A binder for this site must cover scattered nonpolar side chains while also accommodating the charged groups and exposed backbone that lie among them. Burying hydrocarbon is generally favorable, but a polar group stripped of its water needs a new partner. The target is a GNAT family acetyltransferase from Desulfatibacillum, and the binder is a helical miniprotein of 75 residues.

Target sequence: MDTLLEQSQPVTGRGKGTGLRYIPVPDFSLVPRRLIEQVKPRQCSPDQLYSLGPMICKNPFNLLGVFAPMDQGSPAFGQIKGFLWASINPLDRKIHVHILSVDPEYQGKGIIEEAGNILEKIRARQKLKGVVFKTTRPKAMEKMGFKRSETVLMEA

Starting binder sequence: SDEEYFREFEEFFEKAAKRLREAGFSEEEIEELREELREFLKNRIEKARIFGEEIDVKETFSFIVELIISKKRNQ

Here is the predicted structure of the unmutated complex.
Amino acid sequence: MDTLLEQSQPVTGRGKGTGLRYIPVPDFSLVPRRLIEQVKPRQCSPDQLYSLGPMICKNPFNLLGVFAPMDQGSPAFGQIKGFLWASINPLDRKIHVHILSVDPEYQGKGIIEEAGNILEKIRARQKLKGVVFKTTRPKAMEKMGFKRSETVLMEA
Amino acid sequence: SDEEYFREFEEFFEKAAKRLREAGFSEEEIEELREELREFLKNRIEKARIFGEEIDVKETFSFIVELIISKKRNQ
Repeated sequence: MDTLLEQSQPVTGRGKGTGLRYIPVPDFSLVPRRLIEQVKPRQCSPDQLYSLGPMICKNPFNLLGVFAPMDQGSPAFGQIKGFLWASINPLDRKIHVHILSVDPEYQGKGIIEEAGNILEKIRARQKLKGVVFKTTRPKAMEKMGFKRSETVLMEA
Repeated sequence: SDEEYFREFEEFFEKAAKRLREAGFSEEEIEELREELREFLKNRIEKARIFGEEIDVKETFSFIVELIISKKRNQ
């Protein structure tokens, strides 16, 4: 089968250790429901993201992509194994990660590190101040080398 | 230039349309996808202007089209 990928060298990044390609996508329609449903704590429903996705993704500060094996010999070719939704906040000049969701078979196998490398490339190229995210496991993140923010979110 | 990006996209999409037909997409579905991806390119051009970036049109859209074909095959 002839594919459109025969000699591509993507600018969108490639995970060295995972075998997955990071691919920017136009909206949430390509994101499997299971990857949205597994996000903990619950943030939003799949139907909410699918419905609002076109509006969200028209914003040039939006960053949405998926992870999939794209080697033509792979038995899992084109099967999406994770997704990353983030946005650039032009006021604080940081990338805010909203969701990073990964199929269980790829958890602990470096896709989080690969996503971090992708975001760091974007941060550096666009001269942003940093990458921030929310976590329920702050000690685990500190063990991986992340630092807690000096500012906190307050809820009313 | 914007015109060059859109010309490159149309050239790319001629090959992509053939690929999509071989994968079982109707002409109506293919045209709908062309418009969706053209709009995505427009958004990418705006981002590229804001951040001083360049777009590799063939590379960017080849992966997307192959993901779309893969999704259809798994349905």

All structures and outcomes here are computed predictions, with no laboratory measurement behind them. Each step makes one replacement in the parent sequence, meaning the best binder so far.

Glu59Lys, in the binder's third helix, leaves predicted affinity about the same. The glutamate rests against target Gln9, whereas the lysine brings its positive charge near target Arg21. Like charges repel, but a flexible side chain may soften that cost. The parent sequence keeps Glu59.

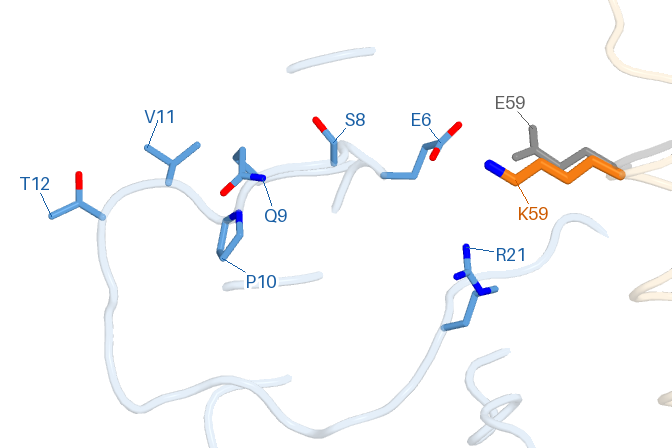
Glu59Lys is shown near target Gln9 and Arg21, with the old side chain gray, the new one orange and target residues blue. Dashes in these pictures mark polar contacts in a single prediction; the text counts only contacts that most of the models share.

Arg19His, in the first helix, is predicted to impair binding. The arginine hydrogen-bonds to the backbone of target Asp2 and lies against Thr3. Histidine touches target Leu4 instead, and the binder shifts. The shorter side chain probably cannot reach the same backbone partner, and Arg19 stays.

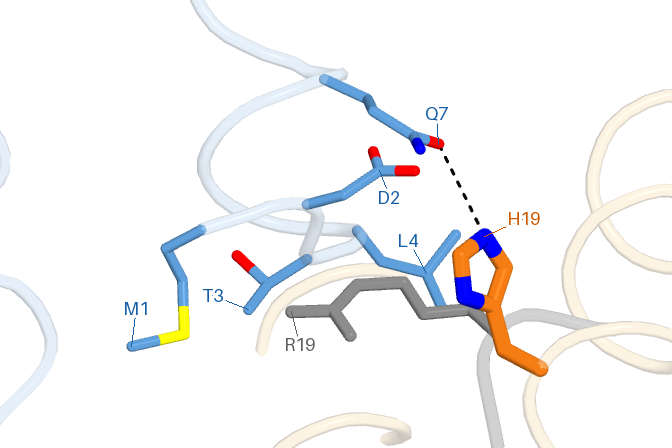
Arg19His is shown beside target Asp2, Thr3 and Leu4.

Glu53Pro, in the loop between the second and third helices, scores below the parent sequence and is dropped. Glutamate contacts target Arg125 and Gln126, with a hydrogen bond to the latter. Proline finds no lasting partner, and the pose changes. Its ring restricts the backbone, which may force an unsuitable shape on the loop.

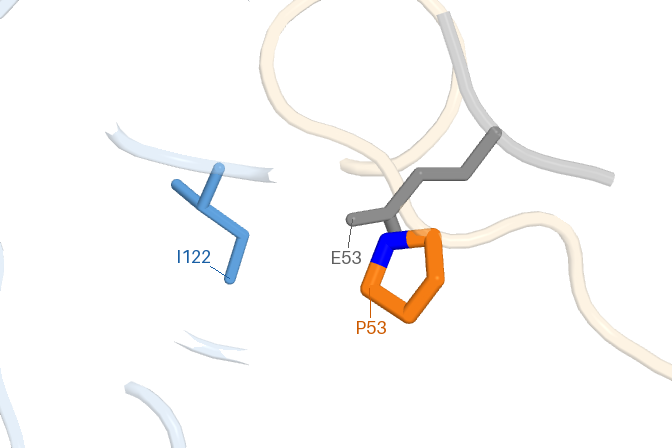
Glu53Pro appears near target Ile122, with the old binder laid onto the new pose.

With Arg19Leu, predicted affinity falls sharply. Like histidine, leucine gives up target Asp2 and Thr3 for Leu4, and the binder moves. Its side chain cannot hydrogen-bond at all, so the two results suggest that a long, polar residue suits this position in the starting design. The arginine is retained.

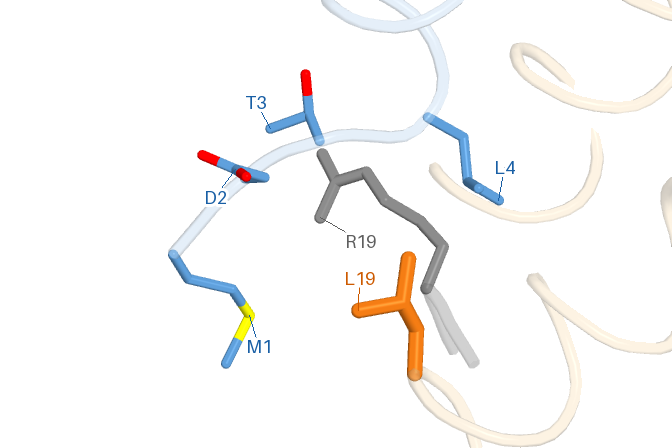
Arg19Leu is shown with target Met1, Asp2, Thr3 and Leu4.

Glu59Ile is predicted to be harmless, though it brings no gain and is not adopted. The contact moves from target Gln9 to neighboring Ser8. Position 59 thus accepts an acidic, a basic or a branched nonpolar residue, which suggests that its charge matters little.

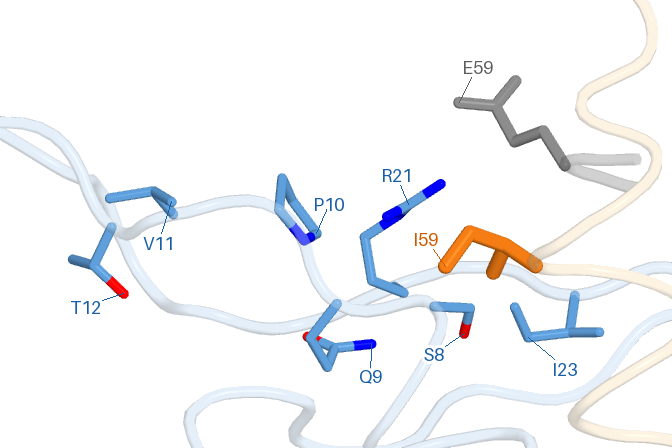
Glu59Ile is shown among target Ser8, Gln9, Arg21 and Ile23.

Glu46Asp, in the second helix, scores about level with the parent sequence. Aspartate keeps the charge but is one methylene shorter, and it loses the glutamate's contact with target Pro60. That contact appears to contribute little. Glu46 remains.

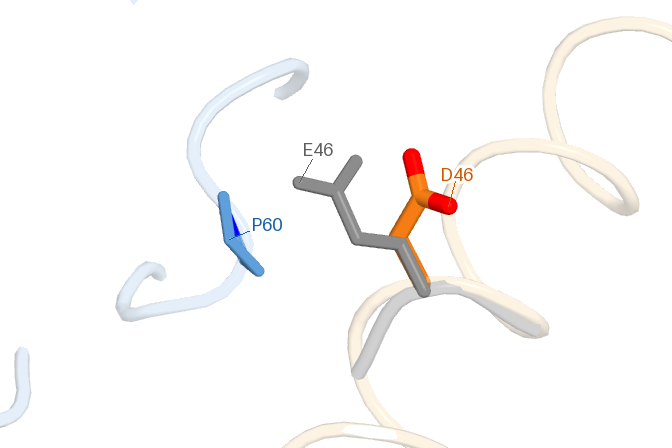
Glu46Asp is shown next to target Pro60.

Phe51Glu, at the end of the second helix, makes the modelled interaction weaker. The ring sits against target Phe61, Ile88 and Gln126, while glutamate meets only Ile122 in a shifted pose. A carboxylate is costly to remove from water and is probably a poor substitute on this largely nonpolar patch. Phe51 is kept.

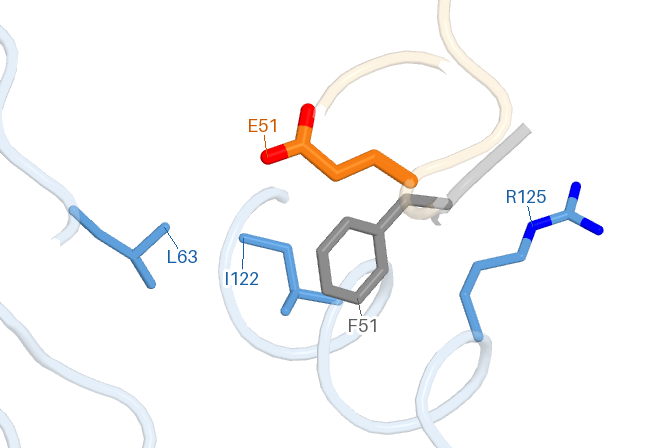
Glu at position 51 (Phe51Glu) appears with target Leu63, Ile122 and Arg125, the old binder overlaid on the new pose.

Glu59Gln is predicted to be harmful and is set aside. The amide gains a hydrogen bond to target Gln9 and touches Arg21, while elsewhere some contacts lapse, including that of binder Leu67 with target Ile23. Losing the negative charge is an unlikely cause, because lysine and isoleucine are tolerated. The contacts do not clearly explain this result.

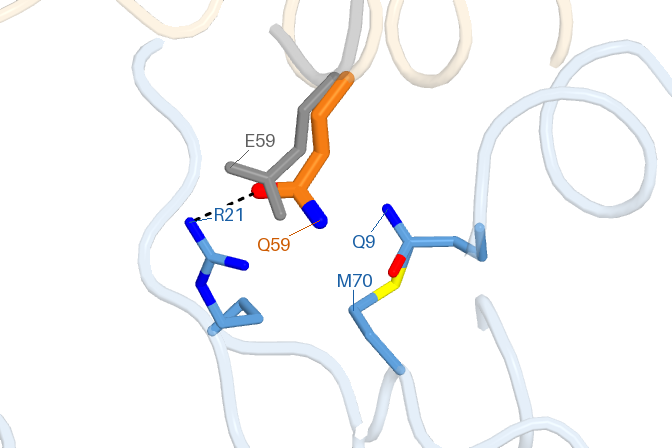
Glu59Gln appears with target Gln9, Arg21 and Met70, the old binder overlaid on the new pose.

Asn43Gln, in the second helix, is predicted to improve binding. Both amides lie against target Lys58, so the visible differences are elsewhere. Binder Lys47 gains a hydrogen bond to the backbone of target Cys57, and binder Phe51 reaches target Asn62. Target Gln126 now bonds to the backbone of binder Ile50 in place of Glu53. The extra methylene may let the helix settle differently against the target loop. Gln43 enters the parent sequence.

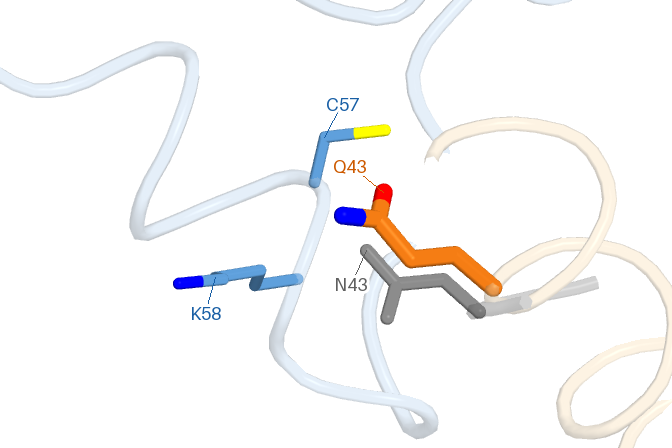
Asn43Gln is shown beside target Cys57 and Lys58.

Phe63Val, in the third helix, scores below this new parent sequence. The ring spans target Leu5, Arg21, Ile23 and Met70, of which valine retains only Ile23. Both residues are nonpolar, so the loss probably reflects size and shape. The phenylalanine stays.

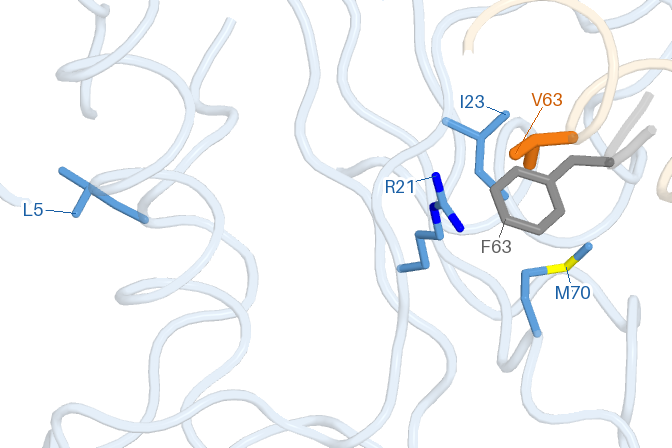
Phe63Val is shown among target Leu5, Arg21, Ile23 and Met70.

Predicted affinity falls with Leu33Ile, in the second helix. Neither isomer holds a contact with the target, so the effect is presumably indirect. Isoleucine branches closer to the backbone and may disturb how the binder's helices fit together. Binder Arg19 also leaves target Asp2 and Thr3, but the contacts do not establish a cause. Leu33 is retained.

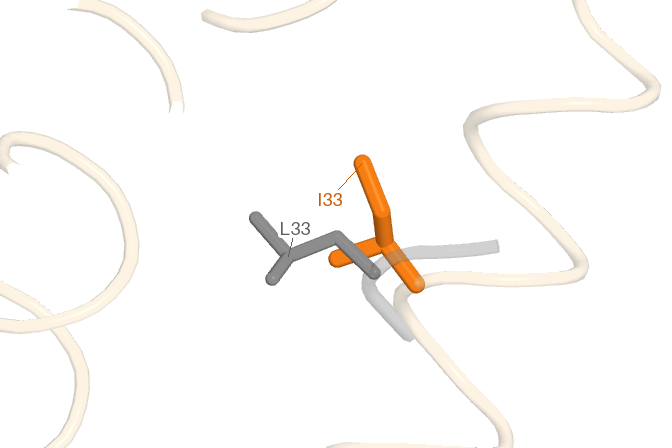
Leu33Ile is shown with no target residue close enough to be drawn.

Phe51Lys is predicted to impair binding and is discarded. In the current parent sequence, the ring nestles among target Phe61, Asn62, Leu63, Ile88 and Ile122, whereas lysine reaches only Gln126. Charges of both signs have now fared worse here, which points to the lost nonpolar packing as the shared cause.

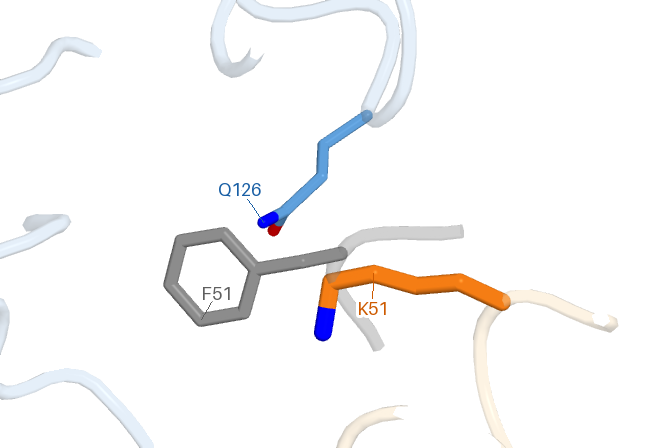
Phe51Lys appears near target Gln126, with the old binder laid onto the new pose.

With Glu53Leu, the modelled interaction gets stronger. By this step the glutamate only grazes target Ile122 and Arg125, while leucine settles against Ile122, hydrocarbon against hydrocarbon. Next door, binder Glu54 forms a salt bridge with target Arg125, so the loop seems to match each target side chain with suitable chemistry. Farther away, binder Phe63 gains target Val66 and Ala68. Binder Arg19 lets go of target Asp2 and Thr3, so those contacts are not required in every background. Leu53 is carried forward with Gln43.

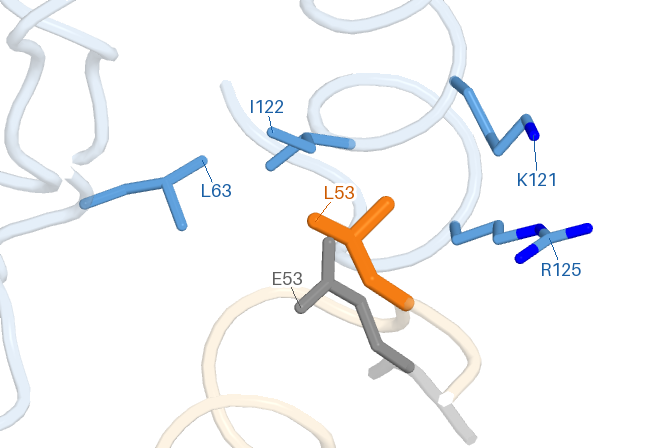
Glu53Leu is shown with target Leu63, Lys121, Ile122 and Arg125.

Phe63Val, applied to this updated parent sequence, lowers predicted affinity. The ring now occupies a pocket lined by target Leu5, Ile23, Val66, Ala68, Met70, Gly78 and Ile80. Valine touches just Ile23 and Met70. The same outcome in two backgrounds supports the inference that the pocket needs a large side chain, and Phe63 stays.

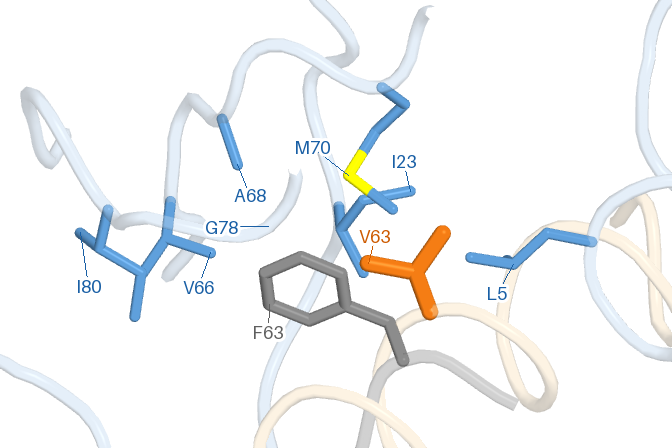
Phe63Val is shown among target Leu5, Ile23, Val66, Ala68, Met70 and Ile80.

Arg44Leu, in the second helix, is predicted to be helpful. Both side chains lean on target Pro24, but leucine can cover the proline ring without bringing a charge along, which may explain the gain. Binder Lys47 adds a hydrogen bond to the backbone of target Asn59, and binder Phe51 reaches target Ser87, while binder Gln43 parts from target Lys58. Leu44 joins the parent sequence.

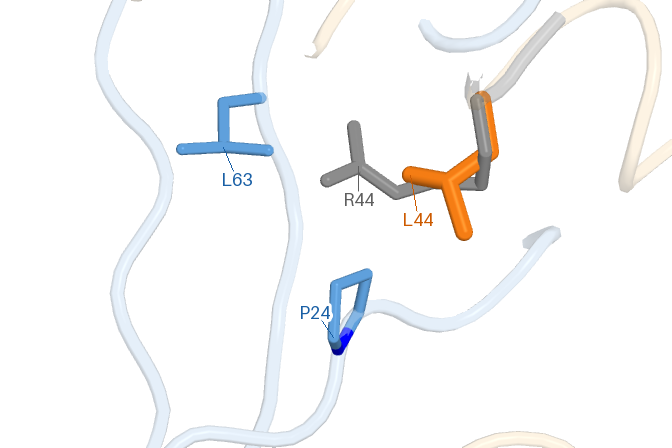
Arg44Leu is shown with target Pro24 and Leu63.

Leu53Phe leaves the modelled interaction about as strong as before. Leucine contacts target Ile122, and phenylalanine contacts Leu63 instead. One nonpolar contact apparently substitutes for another, with no benefit from the added bulk, so Leu53 is kept.

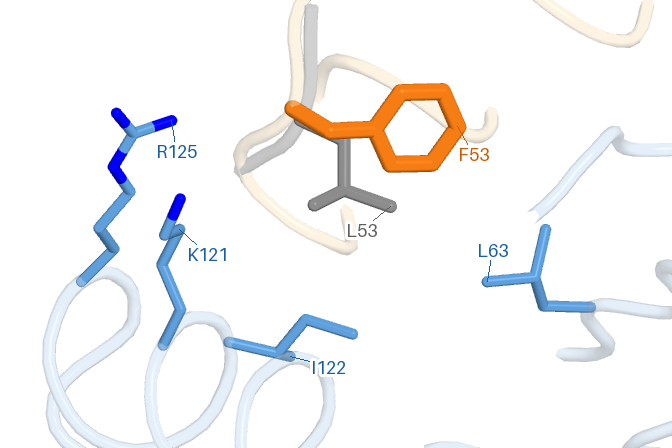
Leu53Phe is shown with target Leu63, Lys121, Ile122 and Arg125.

The best design overall combines Asn43Gln, Arg44Leu and Glu53Leu. It scores far above the starting binder, and its interface is predicted with confidence.

Final binder sequence: SDEEYFREFEEFFEKAAKRLREAGFSEEEIEELREELREFLKQLIEKARIFGLEIDVKETFSFIVELIISKKRNQ

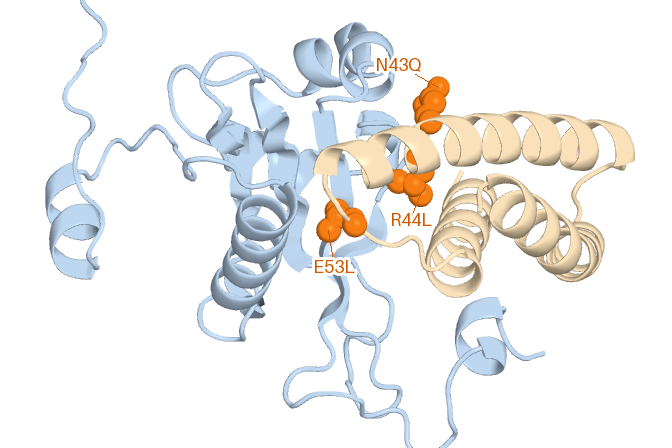
The final complex is shown with the target pale blue, the binder pale orange and the side chains of Gln43, Leu44 and Leu53 as orange spheres.

The predictions favor a binder with two large aromatic anchors: Phe63 in the pocket around target Ile23 and Met70, and Phe51 on the patch around target Phe61, Ile88 and Ile122. They also favor nonpolar side chains where the binder faces hydrocarbon, namely leucine at position 44 against target Pro24, and leucine or phenylalanine at position 53 near target Ile122 and Leu63.

Among the polar positions, glutamine is preferred to asparagine at 43, and arginine to histidine or leucine at 19, at least in the starting background. In the final model, binder Lys47 hydrogen-bonds to the target backbone at Cys57, Asn59 and Asn62, and binder Glu54 pairs with target Arg125, although neither binder residue is tested by replacement. Position 46 tolerates aspartate, and position 59 tolerates lysine or isoleucine but not glutamine. The predictions argue against a charge at 51, a side chain as small as valine at 63, proline at 53 and isoleucine at 33, even though that last position lies away from the interface.